# Substitutions in an antibody against unc-89

The starting design is an antibody Fv modelled against an Ig-like C2-type domain of unc-89, a muscle M-line assembly protein from Caenorhabditis elegans.

Target: PKFITKIKDTKAKKGHSAVFECVVPDTKGVCCKWLKDGKEIELIARIRVQTRTGPEGHITQELVLDNVTPEDAGKYTCIVENTAGKDTCEATLT

Starting design: VH: EVTLKESGPALVKPTQTLTLTCTFSGFSLDNPVEGVGWIRQPPGKALEWLANIWADDLKFYNPSLKNRLTISKDTSKNQVVLTMTNMDPVDTATYYCARLYRSILDVWGQGTMVTVSS VL: DIQMTQSPSSLSASVGDRVTITCLASEDVNSFVAWYQQKPGKAPKLLIYAADDLESGVPSRFSGSGSGTDYTLTISSLQPEDFATYYCQQDYRYPPTFGGGTKVEIK

Here is the predicted structure of the unmutated complex.
Amino acid sequence: PKFITKIKDTKAKKGHSAVFECVVPDTKGVCCKWLKDGKEIELIARIRVQTRTGPEGHITQELVLDNVTPEDAGKYTCIVENTAGKDTCEATLT
Amino acid sequence: EVTLKESGPALVKPTQTLTLTCTFSGFSLDNPVEGVGWIRQPPGKALEWLANIWADDLKFYNPSLKNRLTISKDTSKNQVVLTMTNMDPVDTATYYCARLYRSILDVWGQGTMVTVSS
Amino acid sequence: DIQMTQSPSSLSASVGDRVTITCLASEDVNSFVAWYQQKPGKAPKLLIYAADDLESGVPSRFSGSGSGTDYTLTISSLQPEDFATYYCQQDYRYPPTFGGGTKVEIK
């Protein structure tokens, strides 16, 4: 799969939410993986990965961080992959 | 202006399935930072979280109750539905729905009392 | 699961007193603590989120503090309408969990 829309650099104030959003085609077997500073993100209550189907069956993937702290600053990576290949994009949270 | 209201039966017999509906207004559950949670409170006891559903249909369940709970939404009706199977007298409680906004339960419904007795 | 241990379980105080309620988490919750007020027969009302942020419309006599595992709700000058039960809640990890409550009675 290849990204239709890649995640973008984002700023968030302490205590607010940061949202990283990307769009991929709806192809069979696509899985999505999120990293922070090269490490897979630990799922905690304020961090979630959301998926919705958009127009023409495209899949929107969102990484949502609620109540951000200074420790959340860093480089975020989204990796999408299926048996046919993979694609990667990165953006910074400040 | 954000409001939520719980509806469902006041009395349920042991082993029956409870279905509760949360009807809300003042938000549309269409923003990734919005959700609805269900919390219960047995009489005279502490609050216990049951389940969350987020605008993108992401769901979380209390692991102590994981095989008994199902949460769903119908955004065209501004409703969230909680189903709890195999009810027991220990499940007697007031059941609340509340809005999740940035993971904070900021507005609560009035609650509905559900009694489970034989 | 993260356990929230709230103390005291009840207290009696006079109008005008400073009241302090504590909540101890079984592990670091990184300041993701909320405080709720619940009056008899009513739903809980959010007072404080993120340990020390006051919810809109909540009187300034309420404040929160703490970090790590230790968190405190303070009422600087108790009013007659503050007779209620108060709950802490962590929302750092699923499942979110609540303290056992502190019943505040006015002498």

All structures and binding outcomes here are computed predictions, not measurements. Numbering is sequential along each chain. Antibody residues are marked heavy-chain or light-chain; unmarked residues are the target's.

Heavy-chain W54 and L58 lie against R48, which also hydrogen-bonds to heavy-chain S103 and the backbone of heavy-chain P32. Heavy-chain D56 meets Q50, and heavy-chain R102 reaches H16 and D66. Light-chain Y92, R93 and Y94 follow the loop bearing E42, I44 and A45.

Each variant is compared with the parent, the best design so far, and only an improvement replaces it.

## Heavy-chain S103R, light-chain Y94D

Problem: Is predicted binding stronger or weaker?

Solution: Far weaker, with no reliable pose. The parent's serine hydrogen-bonds to R48 and D66, and its tyrosine covers A45. Arginine may repel R48, while aspartate removes the ring; either could be responsible.

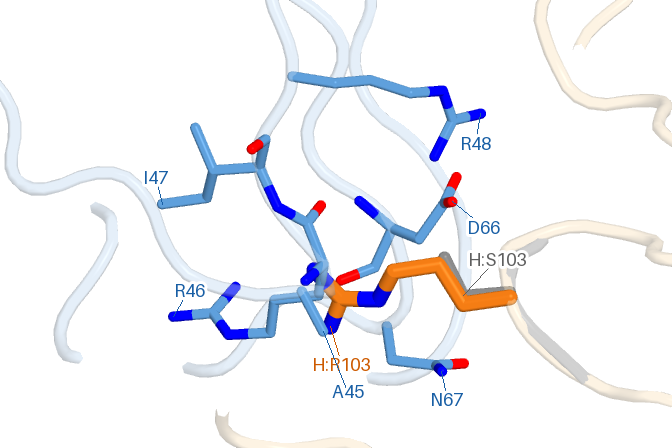
Heavy-chain S103R overlaid on the parent's pose near R48 and D66, with the old side chain gray, the new orange and target residues blue. The close-ups each come from a single predicted structure, whose polar contacts are dashed; a bond that most other predictions lack is treated as absent in the text.

## Heavy-chain A55K

Problem: Is lysine tolerated without loss of predicted affinity?

Solution: Yes, and predicted affinity improves. Alanine makes no lasting contact, whereas lysine forms a salt bridge with E62, despite the nearby positive R52. Heavy-chain D56 also trades packing against Q50 for a salt bridge with R52. These charge pairs probably explain the gain, and the substitution stays.

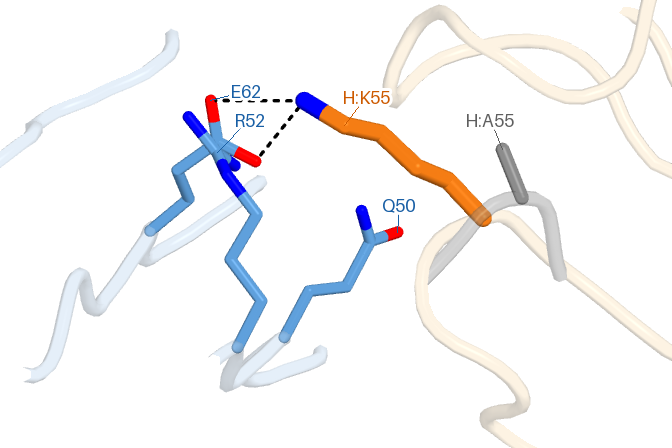
Heavy-chain A55K with Q50, R52 and E62.

## Heavy-chain I104N, light-chain Y92F

Problem: Is any binding benefit expected?

Solution: No benefit, no harm. Asparagine turns a glancing contact with N67 into a hydrogen bond. Phenylalanine preserves tyrosine's packing against I44 and backbone bond to A45, though light-chain R93 leaves I44. The parent stands.

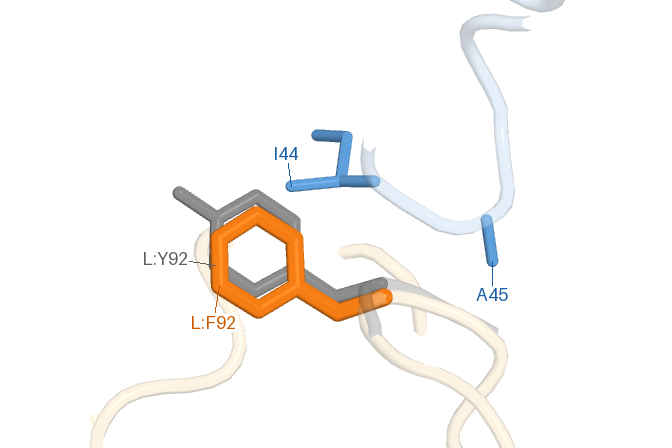
Light-chain Y92F with I44 and A45.

## Light-chain Y94W

Problem: Does tryptophan favour or disfavour modelled binding?

Solution: It strongly disfavours it, leaving no convincing pose. Tyrosine rests on A45, where the larger ring may not fit.

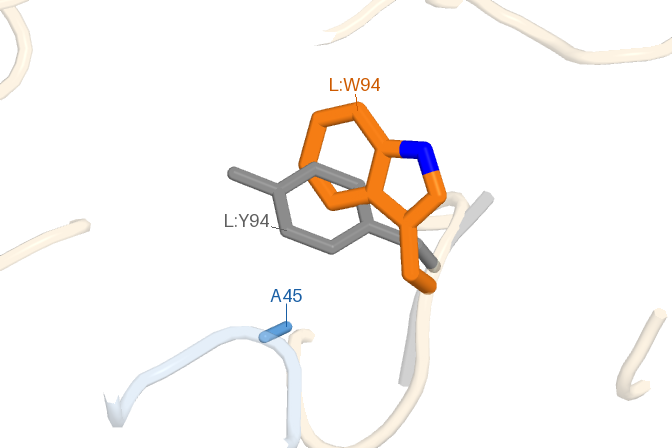
Light-chain Y94W with A45.

## Heavy-chain W54N

Problem: Is computed binding stronger or weaker with asparagine?

Solution: Much weaker, and the antibody's placement becomes uncertain. Tryptophan offers R48 a broad, flat face, which a small amide probably cannot replace.

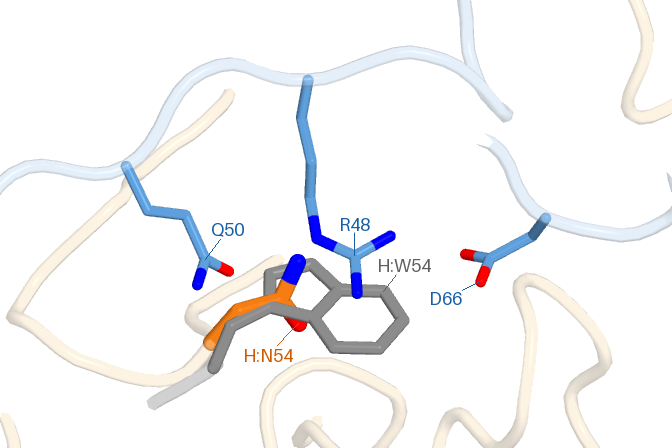
Heavy-chain W54N with R48, Q50 and D66.

## Heavy-chain P32I and K55E

Problem: Does predicted affinity survive this pair?

Solution: Yes, about unchanged. Isoleucine keeps the backbone bond to R48 and adds packing against V19, Q50, E62 and V64. Glutamate gives up the E62 salt bridge, while heavy-chain D56 exchanges its R52 bridge for hydrogen bonds to Q50 and the T51 backbone. Gains and losses may cancel, and neither substitution is kept.

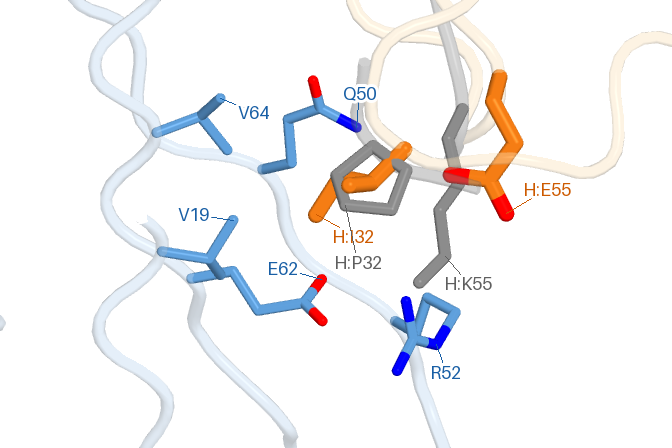
Heavy-chain P32I and K55E with V19, Q50, R52, E62 and V64.

## Heavy-chain V33E and W54F

Problem: Does modelling suggest any binding benefit?

Solution: Yes, a predicted benefit. Glutamate lies against S17 as valine does, but adds a hydrogen bond. Phenylalanine maintains the R48 contact, suggesting that a smaller ring suffices. Both are carried forward, their separate contributions unknown.

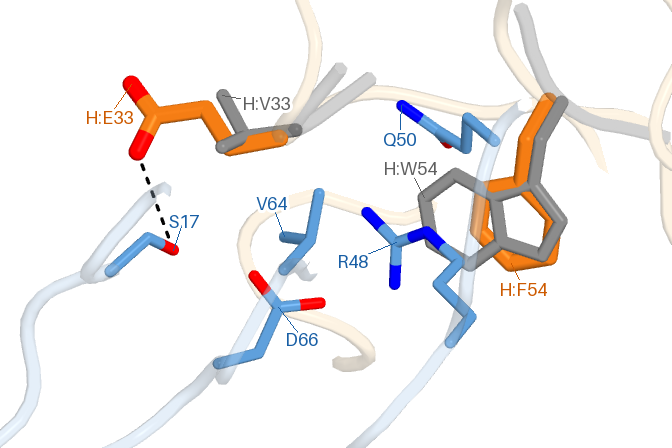
Heavy-chain V33E and W54F with S17 and R48.

## Heavy-chain E33L

Problem: Does leucine favour or disfavour predicted binding?

Solution: It disfavours it. Leucine still touches S17 but cannot hydrogen-bond through its side chain, suggesting that glutamate's polar contact matters.

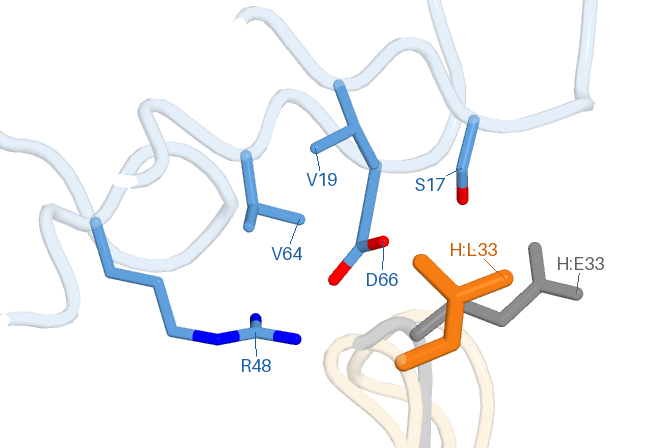
Heavy-chain E33L with S17, V19 and R48.

## Light-chain D91M and Y94L

Problem: Should we expect stronger or weaker binding?

Solution: Weaker. Methionine, like aspartate, only grazes A45, and it also brushes R46. Leucine retains tyrosine's packing against A45. Such similar contacts do not explain the decline.

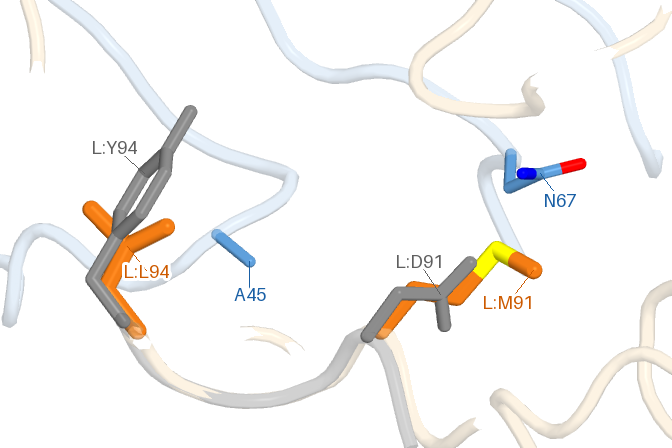
Light-chain D91M and Y94L with A45 and N67.

## Light-chain R93N

Problem: Is asparagine tolerated without loss of computed affinity?

Solution: No, computed affinity falls. Arginine forms a salt bridge with E42, whereas the shorter, neutral asparagine merely skims I44 and A45. Losing that bridge is a likely cause, though heavy-chain R102 also loses its hydrogen bond to H16.

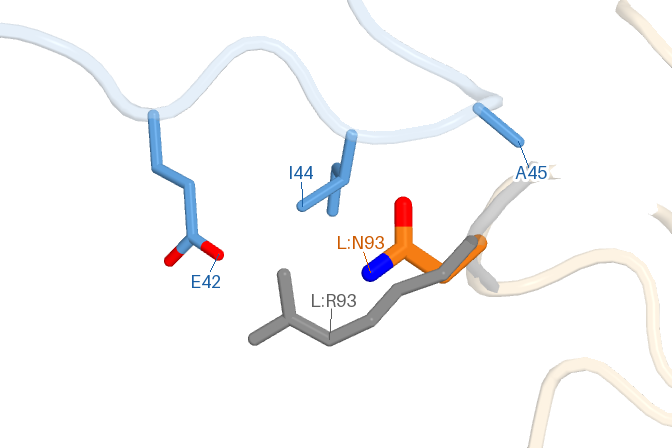
Light-chain R93N with E42, I44 and A45.

## Heavy-chain D56F

Problem: Is there any predicted benefit from phenylalanine?

Solution: Yes, predicted binding improves. Aspartate pairs with R52 but sits near the negative E62. Phenylalanine sacrifices that salt bridge, keeps the packing against Q50, T51 and R52, and extends it to T60 and E62. Heavy-chain K55 also no longer sits close to R52. Broader coverage and less repulsion plausibly help, and this variant becomes the parent.

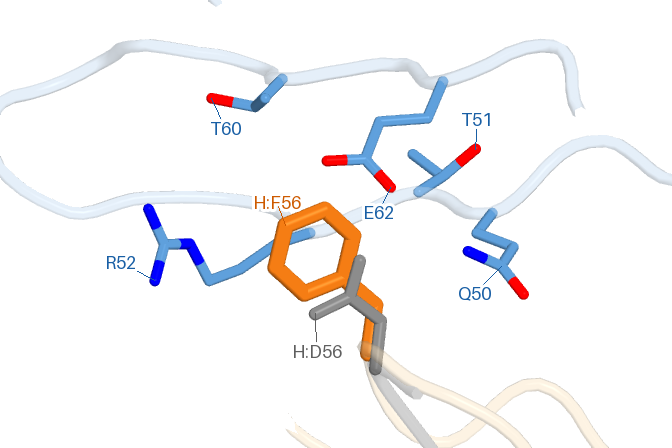
Heavy-chain D56F with Q50, T51, R52, T60 and E62.

## Heavy-chain F54V and L58F

Problem: Does this pair favour or disfavour computed binding?

Solution: It disfavours it heavily, and no dependable pose emerges. Both parent residues contact R48, with leucine also meeting Q50. Valine may cover too little of the arginine, or the new ring may crowd it.

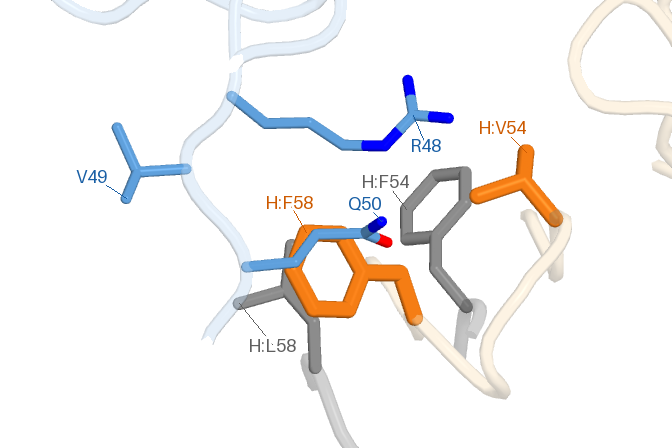
Heavy-chain F54V and L58F with R48, V49 and Q50.

## Heavy-chain K55Y, light-chain R93P

Problem: Does modelled binding become stronger or weaker?

Solution: Far weaker, without a trustworthy pose. The substitutions remove the positive partners of E62 and E42, and proline may also distort the light-chain loop. Their effects cannot be separated here.

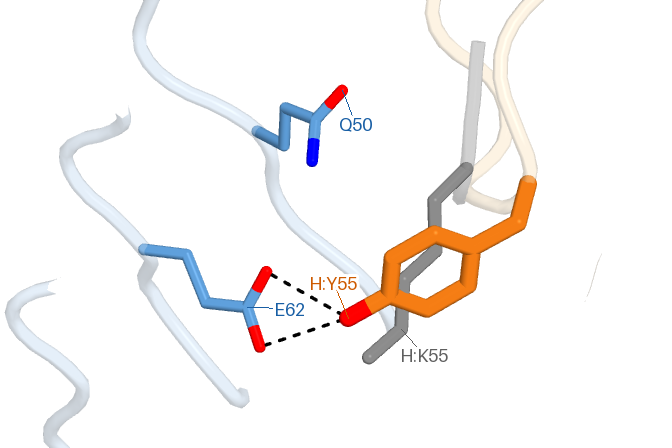
Heavy-chain K55Y with Q50 and E62.

## Heavy-chain F56K, light-chain F32D

Problem: Are these charges tolerated without loss of predicted affinity?

Solution: No, the predicted loss is large and the pose unresolved. The parent's heavy-chain ring covers the patch around R52, and its light-chain ring meets R46. Lysine may repel R52, and either new charge could be costly to bury.

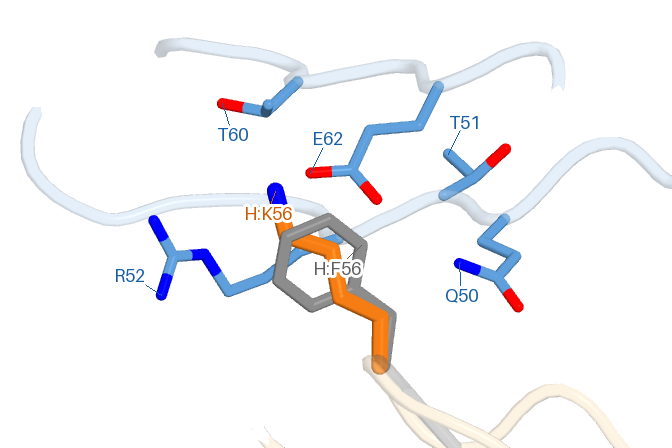
Heavy-chain F56K overlaid on the parent's pose near Q50, R52 and E62.

## Light-chain F32L

Problem: Does leucine bring any computed binding benefit?

Solution: Neither benefit nor harm. Phenylalanine's packing against R46 gives way to faint contact with R46 and N67, so the ring seems dispensable. The parent is unchanged.

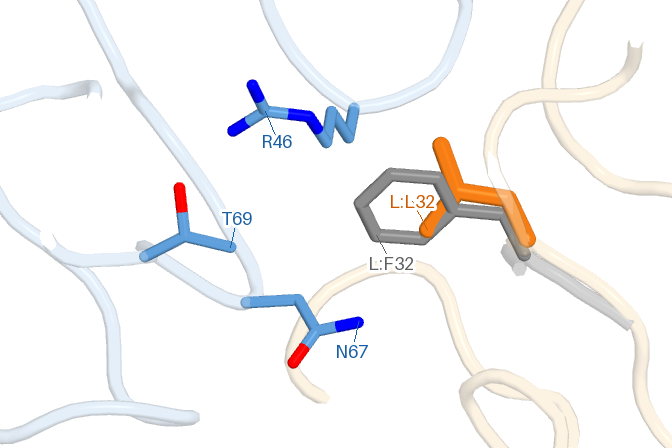
Light-chain F32L with R46, N67 and T69.

## Heavy-chain P32Q

Problem: Is glutamine expected to favour or disfavour binding?

Solution: To disfavour it. Glutamine keeps proline's contacts with V19 and R48, reaches V64 and hydrogen-bonds to E62. Despite further new contacts elsewhere, heavy-chain K55 loses its E62 salt bridge and heavy-chain F56 its Q50 packing. Glutamine may be displacing a better partner for E62.

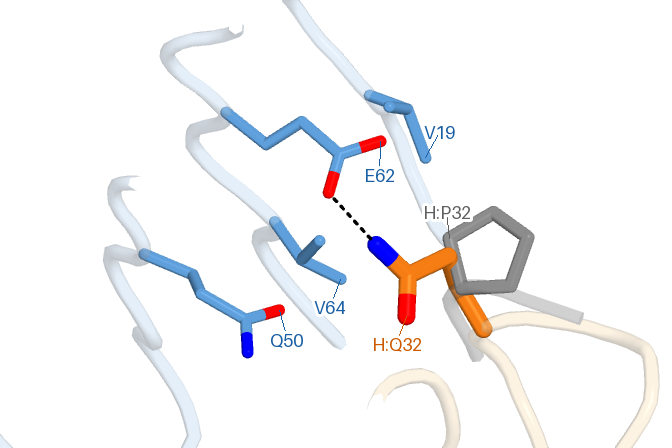
Heavy-chain P32Q with V19, Q50, E62 and V64.

## Light-chain F32L and P96L

Problem: Is predicted binding stronger or weaker with both leucines?

Solution: Stronger. Light-chain L32 again loosens the R46 contact, light-chain L96 brushes A45 where proline has no steady contact, and heavy-chain S103 now rests against R46. Since light-chain F32L alone is neutral, light-chain P96L probably contributes, by itself or through the pairing, perhaps by resettling the loops. Both are kept.

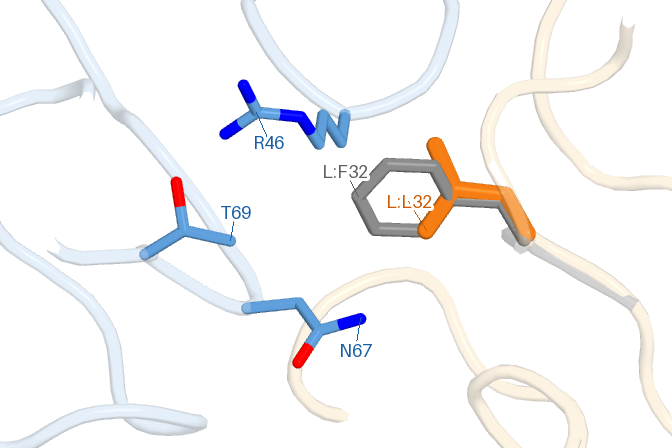
Light-chain F32L beside R46, N67 and T69.

## The final design and what the target wants

The best design carries heavy-chain V33E, W54F, A55K and D56F with light-chain F32L and P96L. Its predicted binding is far better than the starting design's, and its interface is confidently modelled.

Final design: VH: EVTLKESGPALVKPTQTLTLTCTFSGFSLDNPEEGVGWIRQPPGKALEWLANIFKFDLKFYNPSLKNRLTISKDTSKNQVVLTMTNMDPVDTATYYCARLYRSILDVWGQGTMVTVSS VL: DIQMTQSPSSLSASVGDRVTITCLASEDVNSLVAWYQQKPGKAPKLLIYAADDLESGVPSRFSGSGSGTDYTLTISSLQPEDFATYYCQQDYRYPLTFGGGTKVEIK

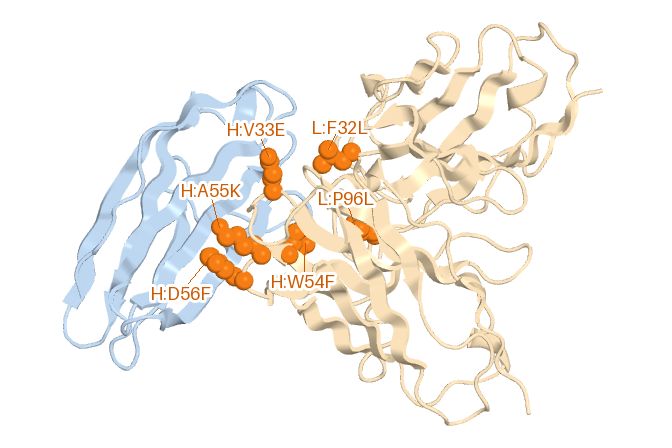
The final complex, with the target pale blue, the antibody pale orange and substituted side chains as orange spheres.

Across the target's strands, the predictions favour an aromatic ring at heavy-chain 54 against R48, phenylalanine at heavy-chain 56 over the R52 patch, lysine at heavy-chain 55 for E62, and a hydrogen-bonding glutamate at heavy-chain 33 for S17. Heavy-chain R102 and the small, polar heavy-chain S103 hold the area around D66.

Along the target's loop, they favour arginine at light-chain 93 for E42 and tyrosine at light-chain 94 against A45. Either tyrosine or phenylalanine appears to suit light-chain 92, and leucines at light-chain 32 and 96 help together.

They argue against losing the ring at heavy-chain 54, enlarging the one at light-chain 94, or giving up a salt bridge or hydrogen bond without compensation. Added contacts are no guarantee of a predicted gain, particularly when they displace existing ones.